# Side-Chain Replacements in a Minibinder Against a Nevskiaceae Glyoxalase/Bleomycin Resistance Protein/Dioxygenase Superfamily Protein

The target is a glyoxalase/bleomycin resistance protein/dioxygenase superfamily protein from Nevskiaceae.

Target sequence: MGADTSGPIRQLAYVVDDLDASIDRWVRLHGVGPWTVFRNAAMRGSCRGEPTEVRMHVALSYRDELQIELIQSLSRTPSPYQHADGRPRRGMHHIAWHSTDLDRDIADAKRRGLAPVFEAGNGVVRVADFEAPDESGPLYELIEAVPAVLDGFADGCRQCADWDGITAIAADFDLGKPASP

Starting binder, a minibinder of 68 residues: MTKEQREEVKKALLESKSSKELVKELSKIKEKYPEITENQLFRVRQAYIFYINYQASEEQLERVMFSN

Folding the sequences together gives this model.
């Protein structure tokens, strides 16, 4: 992915062992917050050509014009959170760009030698992840930049710019349990 | 929320092309059904964030919007 097709980097994502501990570190050590949390989320897609459902706890926040995503993997199904041989990925998982023409950008990534790893979509928004097969590095993700995605990104940036510096979690939803009283 | 109210809210979420459009549609729904609370509307806006960032299924959206 080059800056001329995708613009600036828009997201950094980390796979972590303990989501709550990682949120605390990002608040305390890096001054990033507040976070929106979705626990027991499920995402359906295709990983290395195989249909899959991936389960995770996830959290989103923003620094300037960069989205930070923290992911705690909960499933052993094929997912972008493991290497092809099943070993877990840990640490910085992917960097992402917004794409204004996802099909073109996917084709371009393949021509440049990136290998597709994961795709997911819900009829409105799609993502695609790639790896450089000869590189020990992160995955490279394209996020389809439809107006809804761009608007949500801008709103998240504003929320974090207005942050009180104290409140770690602005919203916390457990999708595997009824809402707590 | 009643079944009718949940159907209208879900339709607004799935058809909105921006957060601003969603807020506008939710305001119309609130005027039609004044008993809908601000917390319920907040949950719908959070479900929309989940929908656009994680390609959520309709079942998961309903859990964010309507679970107690």
């Amino acid at each position: 992915m080059g800056a001329d097709t995708s613009g600036p980097i828009r997201q950094l994502a980390y796979v972590v062992d303990d989501l709550d501990a990682s949120i605390d570190r990002w608040v305390r050590l890096h001054g990033v917050g507040p976070w929106t949390v979705f626990r027991n989320a499920a995402m359906r897609g295709s990983c290395r050509g195989e249909p899959t459902e991936v389960r995770m706890h996830v959290a989103l926040s923003y620094r300037d014009e960069l989205q930070i995503e923290l992911i705690q993997s909960l499933s052993r199904t094929p997912s972008p959170y493991q290497h092809a041989d099943g070993r877990p990925r840990r640490g910085m998982h992917h960097i992402a760009w917004h794409s204004t023409d996802l099909d073109r950008d996917i084709a371009d990534a393949k021509r440049r030698g990136l290998a597709p790893v994961f795709e997911a979509g819900n009829g409105v928004v799609r993502v695609a992840d790639f790896e450089a097969p000869d590189e020990s590095g992160p995955l490279y993700e394209l996020i389809e930049a439809v107006p809804a995605v761009l608007d949500g990104f801008a709103d998240g940036c504003r929320q974090c710019a207005d942050w009180d510096g104290i409140t770690a979690i602005a919203a916390d939803f457990d999708l595997g349990k009824p809402a707590s009283p | 929320m009643t079944k009718e109210q949940r159907e209208e809210v879900k339709k607004a979420l799935l058809e909105s092309k921006s957060s601003k459009e969603l807020v506008k549609e939710l305001s119309k729904i609130k005027e039609k059904y004044p008993e809908i609370t601000e917390n319920q509307l907040f949950r719908v806006r959070q479900a929309y964030i989940f929908y656009i960032n994680y390609q959520a299924s309709e079942e998961q959206l309903e859990r964010v919007m309507f679970s107690n």

Every structure and every outcome below is a computational prediction; nothing here was measured in a laboratory.

1. The first candidate carries one replacement in the binder, Ile52Thr, on its third helix. It scores below the starting design, which stays the best design so far. Ile52 packs against the target's Ala148, and Thr52 still does. The contact survives, but threonine is more polar than isoleucine, which may suit this nonpolar neighbor less well.

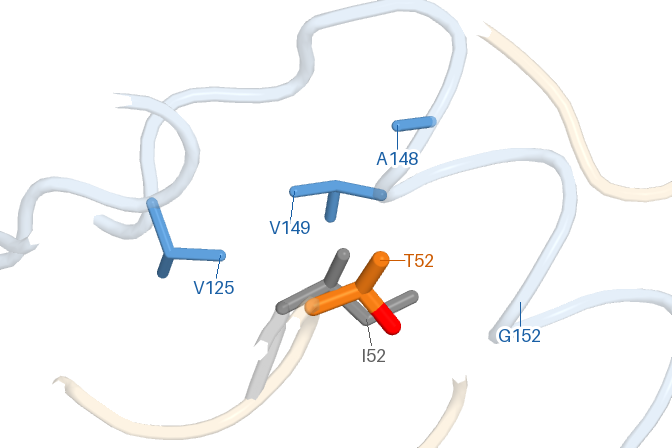
Close-up of Ile52Thr, with the old side chain in gray, the new one in orange and target residues Val125, Ala148, Val149 and Gly152 in blue. The close-ups each come from a single predicted structure, whose polar contacts are dashed; some don't hold up in repeat predictions, and the text doesn't count them.

2. Next comes Arg43Tyr, also on the binder's third helix. This candidate is inferior by the score, and the starting design is kept. Arg43 lies against the target's Phe173, and Tyr43 keeps that contact, while the binder's Gln55 gains one with target Ala120. Since no contact is lost, the likeliest difference is the arginine's positive charge, which tyrosine lacks.

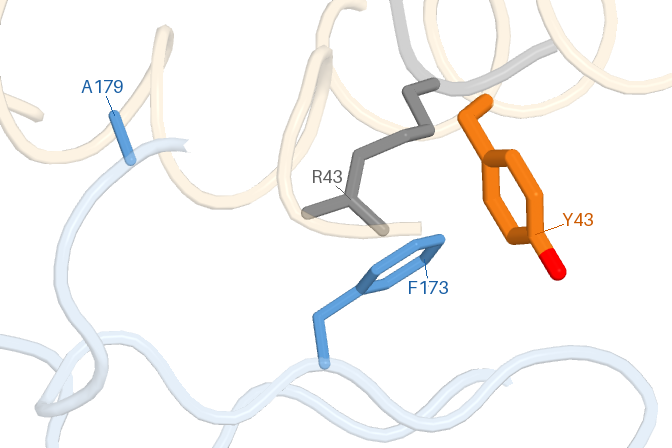
Close-up of Arg43Tyr near target residues Phe173 and Ala179.

3. This candidate combines two replacements, Asn53Asp on the third helix and Asn68Gln at the binder's C-terminal end. The modelled interaction gets weaker, so the starting design remains the best design so far. Asn53 packs on the target's Leu60 and hydrogen-bonds to its Gln67; Asp53 loses that bond and only grazes Leu60. Residue 68 makes only slight contact either way. The negative charge of aspartate may be unwelcome beside Leu60, though the pair was not tested separately.

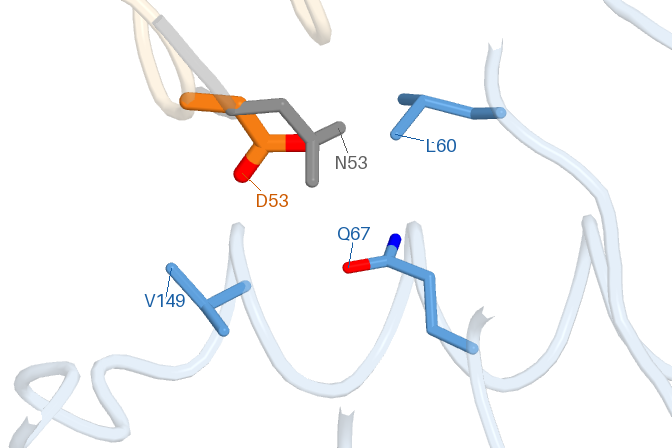
Close-up of Asn53Asp near target residues Leu60, Gln67 and Val149.

4. Ala56Leu changes a residue in the loop between the binder's third and fourth helices. It scores far below the starting design, which is retained. Ala56 has no lasting contact with the target, and with Leu56 the model cannot place the binder reliably, so there are no new contacts to compare. One possible reading is that the larger side chain is poorly accommodated in this loop.

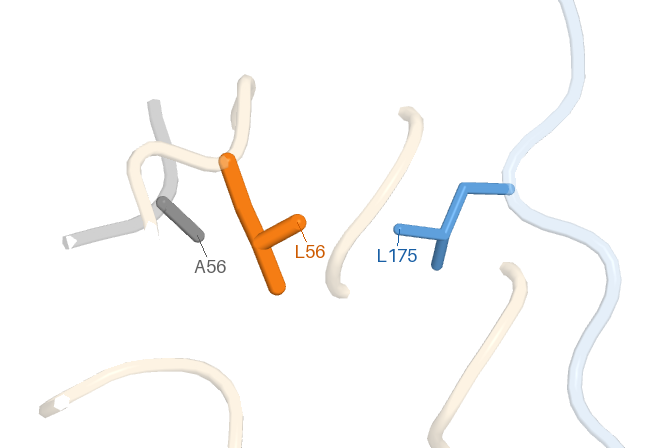
Close-up of Ala56Leu, with target residue Leu175 drawn.

5. Three replacements arrive together: Ser18Trp in an early loop, Arg43Ile on the third helix and Gln60Trp on the fourth. The candidate is predicted to be much worse, and the starting design stands. Before the change, Ser18 touches target Asp151, Arg43 touches Phe173, and Gln60 packs on Ala41, Ala42 and Leu175 while its side chain hydrogen-bonds to the backbone of Ala42. Afterward the predicted placement is too uncertain to read. Two polar side chains and one charged one give way to nonpolar or bulky ones, but the model cannot say which matters most.

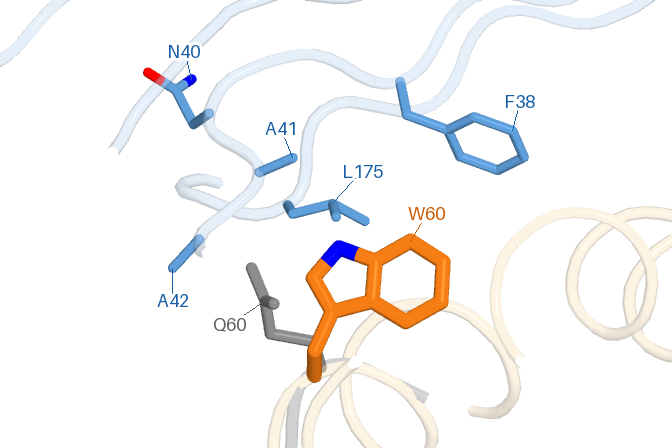
Close-up of Gln60Trp, laid onto the earlier design's pose, near target residues Phe38, Asn40, Ala41, Ala42 and Leu175.

6. Here Tyr54Phe, on the third helix, is paired with Ser57Tyr in the loop that follows. The candidate scores above the starting design and becomes the best design so far. Phe54 gives up the hydrogen bond that Tyr54 makes to the target's Glu69, but packs on Phe38, Val58, Leu60 and Glu69. Ser57 has no steady contact; Tyr57 packs on target Ala42 and Arg44 and hydrogen-bonds to Glu53. A larger, aromatic side chain that keeps a hydroxyl probably explains the new contacts at 57, but the gain belongs to the pair.

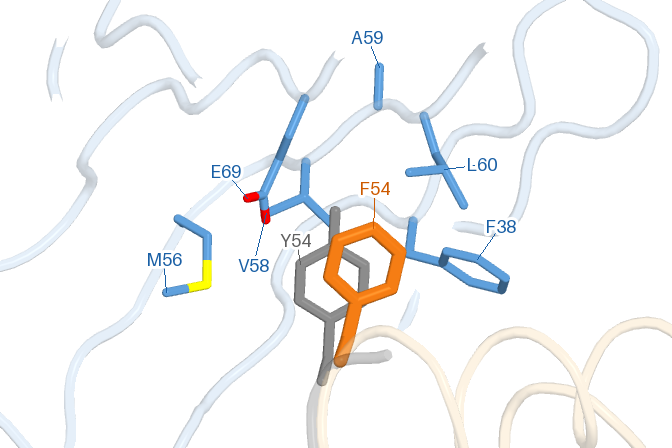
Close-up of Tyr54Phe near target residues Phe38, Met56, Val58, Leu60 and Glu69.

7. Two neighbors on the third helix change at once, Tyr51His and Ile52Trp. This candidate is far inferior by the score, and the design with Phe54 and Tyr57 is kept. Tyr51 packs on the target's Asn122 and Val124, and its backbone hydrogen-bonds to Asn122; Ile52 packs on Ala148. None of this can be followed into the new model, whose pose is unreliable. Tryptophan may simply be too large at 52, but histidine could be equally to blame.

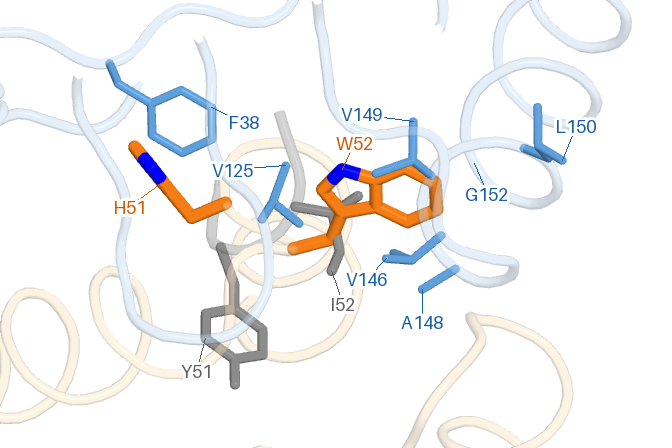
Close-up of Tyr51His and Ile52Trp, laid onto the earlier design's pose, near target residues Val125, Ala148, Val149 and Gly152.

8. Val64Ala trims a side chain on the binder's fourth helix. The replacement is predicted to be harmful, and the best design so far does not change. Val64 packs on the target's Phe38, Phe173 and Leu175, whereas Ala64 makes only faint contact with Leu175. Binder Arg63 also loses its packing on Leu175. Some contacts appear elsewhere, including a hydrogen bond from Gln60 to the backbone of target Asn40, without making up the difference. Alanine is probably too small to cover this nonpolar patch.

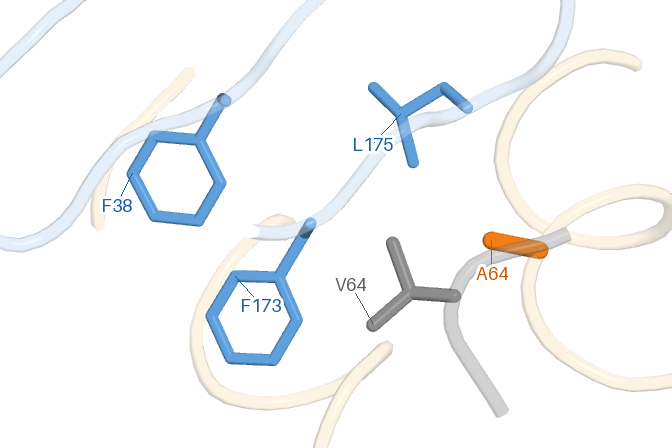
Close-up of Val64Ala near target residues Phe38, Phe173 and Leu175.

9. This candidate makes three replacements: Phe54Tyr, which restores the starting residue, Gln55Phe beside it at the start of the loop, and Val64Ile on the fourth helix. It scores far above its predecessor and becomes the best design so far. Tyr54 regains its hydrogen bond to target Glu69. Phe55 keeps Gln55's contacts with Gly121, Asn122, Val125 and Val127 and adds Met43 and Ala120. Ile64 touches the same three residues as Val64. Two backbone hydrogen bonds, from binder Ser19 and Ala56, disappear. The added aromatic surface at 55 is a plausible contributor, but the three changes are not separated.

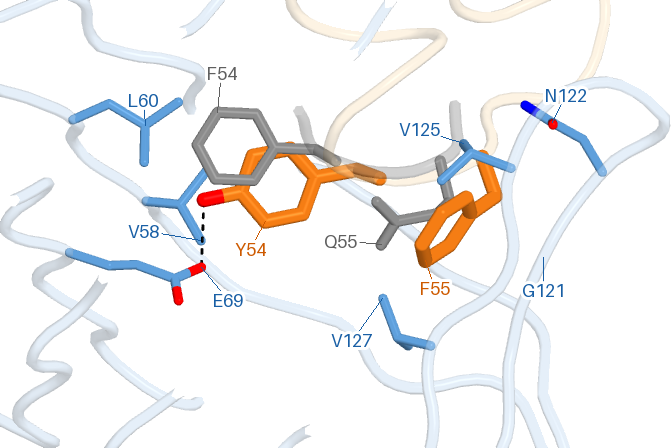
Close-up of Phe54Tyr and Gln55Phe near target residues Val58, Leu60, Glu69, Gly121, Asn122, Val125 and Val127.

10. Phe66His alters a residue near the end of the binder's fourth helix. The candidate is inferior by the score, so the previous design is kept. Phe66 meets the target through its backbone, which hydrogen-bonds with Ser180, and His66 does exactly the same. The recorded contacts therefore do not explain the drop; histidine's greater polarity is a possible cause, but no more than that.

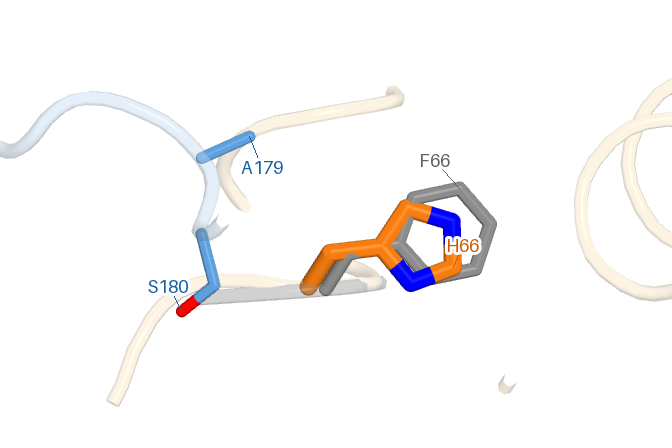
Close-up of Phe66His near target residues Ala179 and Ser180.

11. Arg43Trp places the largest natural side chain at position 43 of the third helix. The modelled interaction gets much weaker, and the best design so far is unchanged. Arg43 packs on the target's Phe173, but Trp43 hardly meets it. Farther away, Arg6 loses a hydrogen bond to the backbone of target Pro181, Arg63 loses its packing on Pro178, and Phe66 loses one backbone hydrogen bond with Ser180. As with tyrosine here, the positive charge is gone, which may be part of the cost.

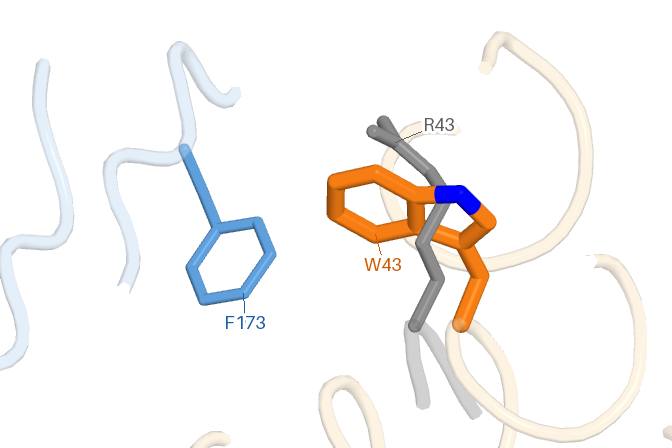
Close-up of Arg43Trp near target residue Phe173.

12. Three replacements are combined: Arg6Asn on the first helix, Tyr48Phe on the third and Phe55Tyr in the loop. The candidate scores far below the best design so far, which is retained. Arg6 hydrogen-bonds to the backbone of target Ser180 and Pro181, while Asn6 finds no steady partner. Phe48 keeps Tyr48's packing on Ala148. Tyr55 holds on to Gly121 and Asn122 but loses Met43, Ala120, Val125 and Val127. Tyrosine's extra polarity may fit this largely nonpolar pocket less well, though the loss at Arg6 could matter just as much.

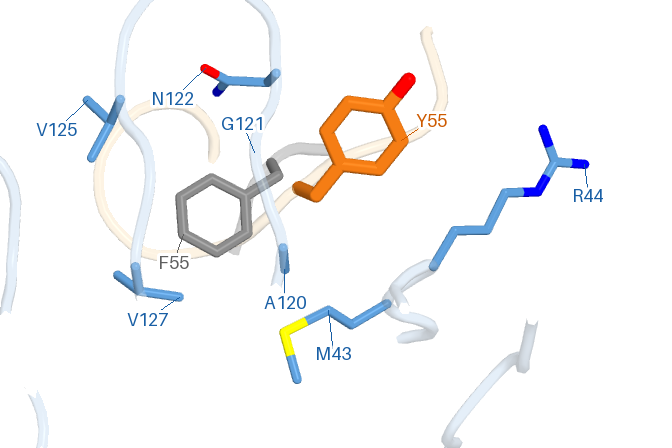
Close-up of Phe55Tyr near target residues Met43, Ala120, Gly121, Asn122, Val125 and Val127.

13. Ala56Gly returns to the loop position between Phe55 and Tyr57. The replacement is predicted to be helpful, and this candidate becomes the best design so far. Neither Ala56 nor Gly56 has a steady contact with the target, so the contacts do not account for the gain. Glycine is the smallest residue, and a preference for little bulk at this spot would be consistent with the result.

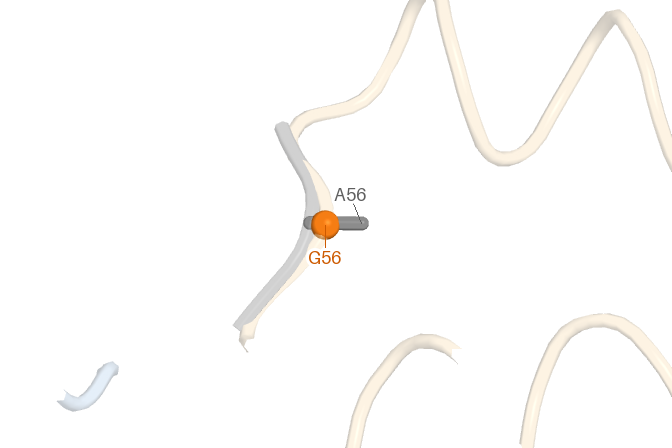
Close-up of Ala56Gly, where no target residue lies close enough to be drawn.

14. Arg43Gln and Tyr51Asp on the third helix are joined by Tyr57Phe in the loop. This candidate is far inferior by the score, and the design with Gly56 is kept. In that design Arg43 packs on the target's Phe173, Tyr51 packs on Asn122 and Val124 with a backbone hydrogen bond to Asn122, and Tyr57 packs on Ala42 and Arg44. The new model gives no dependable placement for any of them. Aspartate brings a negative charge to a spot held by an aromatic ring, a likely but unproven source of trouble.

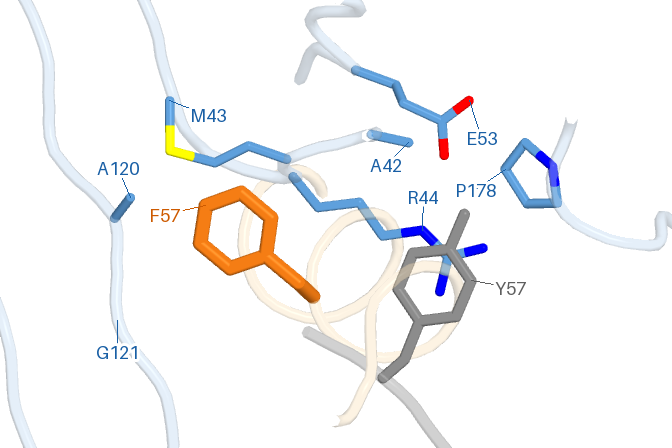
Close-up of Tyr57Phe, laid onto the earlier design's pose, near target residues Ala42, Met43, Arg44 and Glu53.

15. Tyr57Ile tests the loop position alone. It scores far below the best design so far, which stays in place. Tyr57 packs on the target's Ala42 and Arg44; with Ile57 the predicted pose is no longer trustworthy, so its contacts cannot be listed. Isoleucine has neither the aromatic ring nor the hydroxyl of tyrosine, and the loss of one or both probably matters.

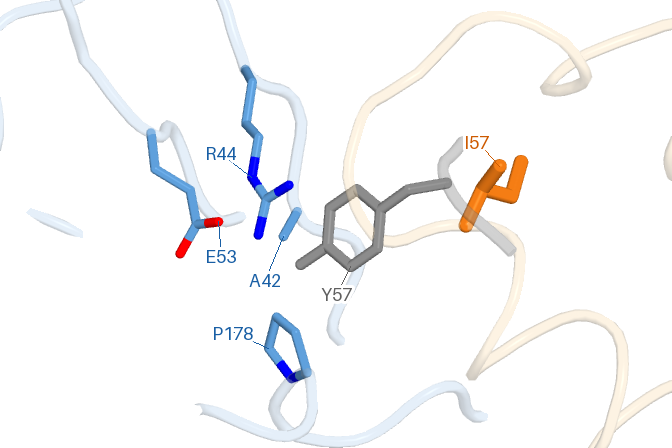
Close-up of Tyr57Ile, laid onto the earlier design's pose, near target residues Ala42, Arg44 and Glu53.

16. This candidate brings together Gln46Met on the third helix with Glu59Pro and Arg63Glu on the fourth. It is predicted to be greatly harmful, and the best design so far is kept. Gln46 packs on the target's Ala171 and Phe173, while Met46 touches Asp155 and Phe173. Residue 59 has no steady contact before or after. Arg63 packs on Leu175 and its side chain hydrogen-bonds to that residue's backbone; Glu63 does neither. Reversing the charge at 63 is a reasonable suspect, but the whole binder sits differently, so no single replacement can be blamed.

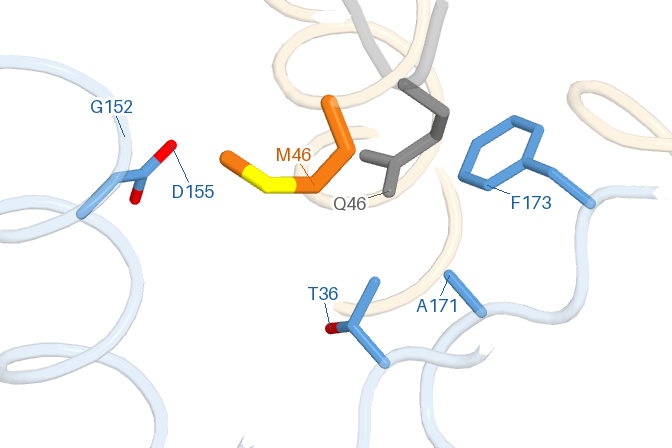
Close-up of Gln46Met near target residues Thr36, Asp155, Ala171 and Phe173.

17. Glu59Trp revisits position 59 on its own. The replacement is predicted to be harmless, scoring level with the best design so far, and it is not carried forward. Glu59 has no steady contact, and Trp59 only brushes the target's Leu175, while the binder's Tyr57 gains packing on Glu53. So slight a contact fits the absence of a clear change.

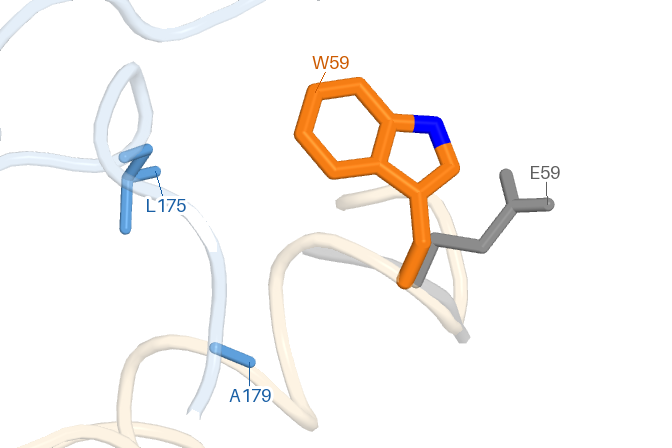
Close-up of Glu59Trp near target residues Leu175 and Ala179.

The overall best is the candidate from paragraph 13. It differs from the starting design by Gln55Phe, Ala56Gly, Ser57Tyr and Val64Ile, and it scores far above it.

Final binder: MTKEQREEVKKALLESKSSKELVKELSKIKEKYPEITENQLFRVRQAYIFYINYFGYEEQLERIMFSN

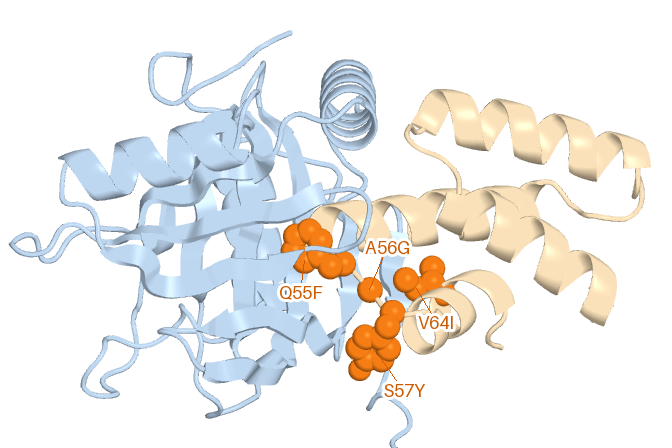
The whole final complex, with the target in pale blue, the binder in pale orange and the side chains that differ from the start as orange spheres.

What this target wants, as far as the predictions go, is a third helix, loop and fourth helix with a distinct kind of side chain at each contact. Position 64 favors a branched nonpolar residue facing Phe38, Phe173 and Leu175: alanine is too little, and isoleucine appears in a much improved group. Position 52 favors isoleucine over threonine; tryptophan fails only alongside another change. Position 55 seems to favor phenylalanine against Met43, Ala120 and the nearby valines, though its gain and tyrosine's loss both come from combinations.

Position 57 favors tyrosine beside Ala42 and Arg44. Isoleucine alone is strongly disfavored, and phenylalanine does badly in a group. Position 54 works with tyrosine, which reaches Glu69, but phenylalanine also appears in an improved pair, so the preference is unsettled. Position 43 favors arginine: tyrosine and tryptophan each score lower alone, and isoleucine and glutamine sit in failed combinations. Keeping Asn53, Gln60 and Arg63 is prudent for their polar contacts, though none was tested alone.

Position 56 touches nothing, yet favors glycine over alanine and strongly disfavors leucine. The predictions therefore advise against bulk in that loop, against shrinking the nonpolar contact at 64, and against giving up the positive charge at 43. Position 59 tolerates tryptophan but gains nothing from it.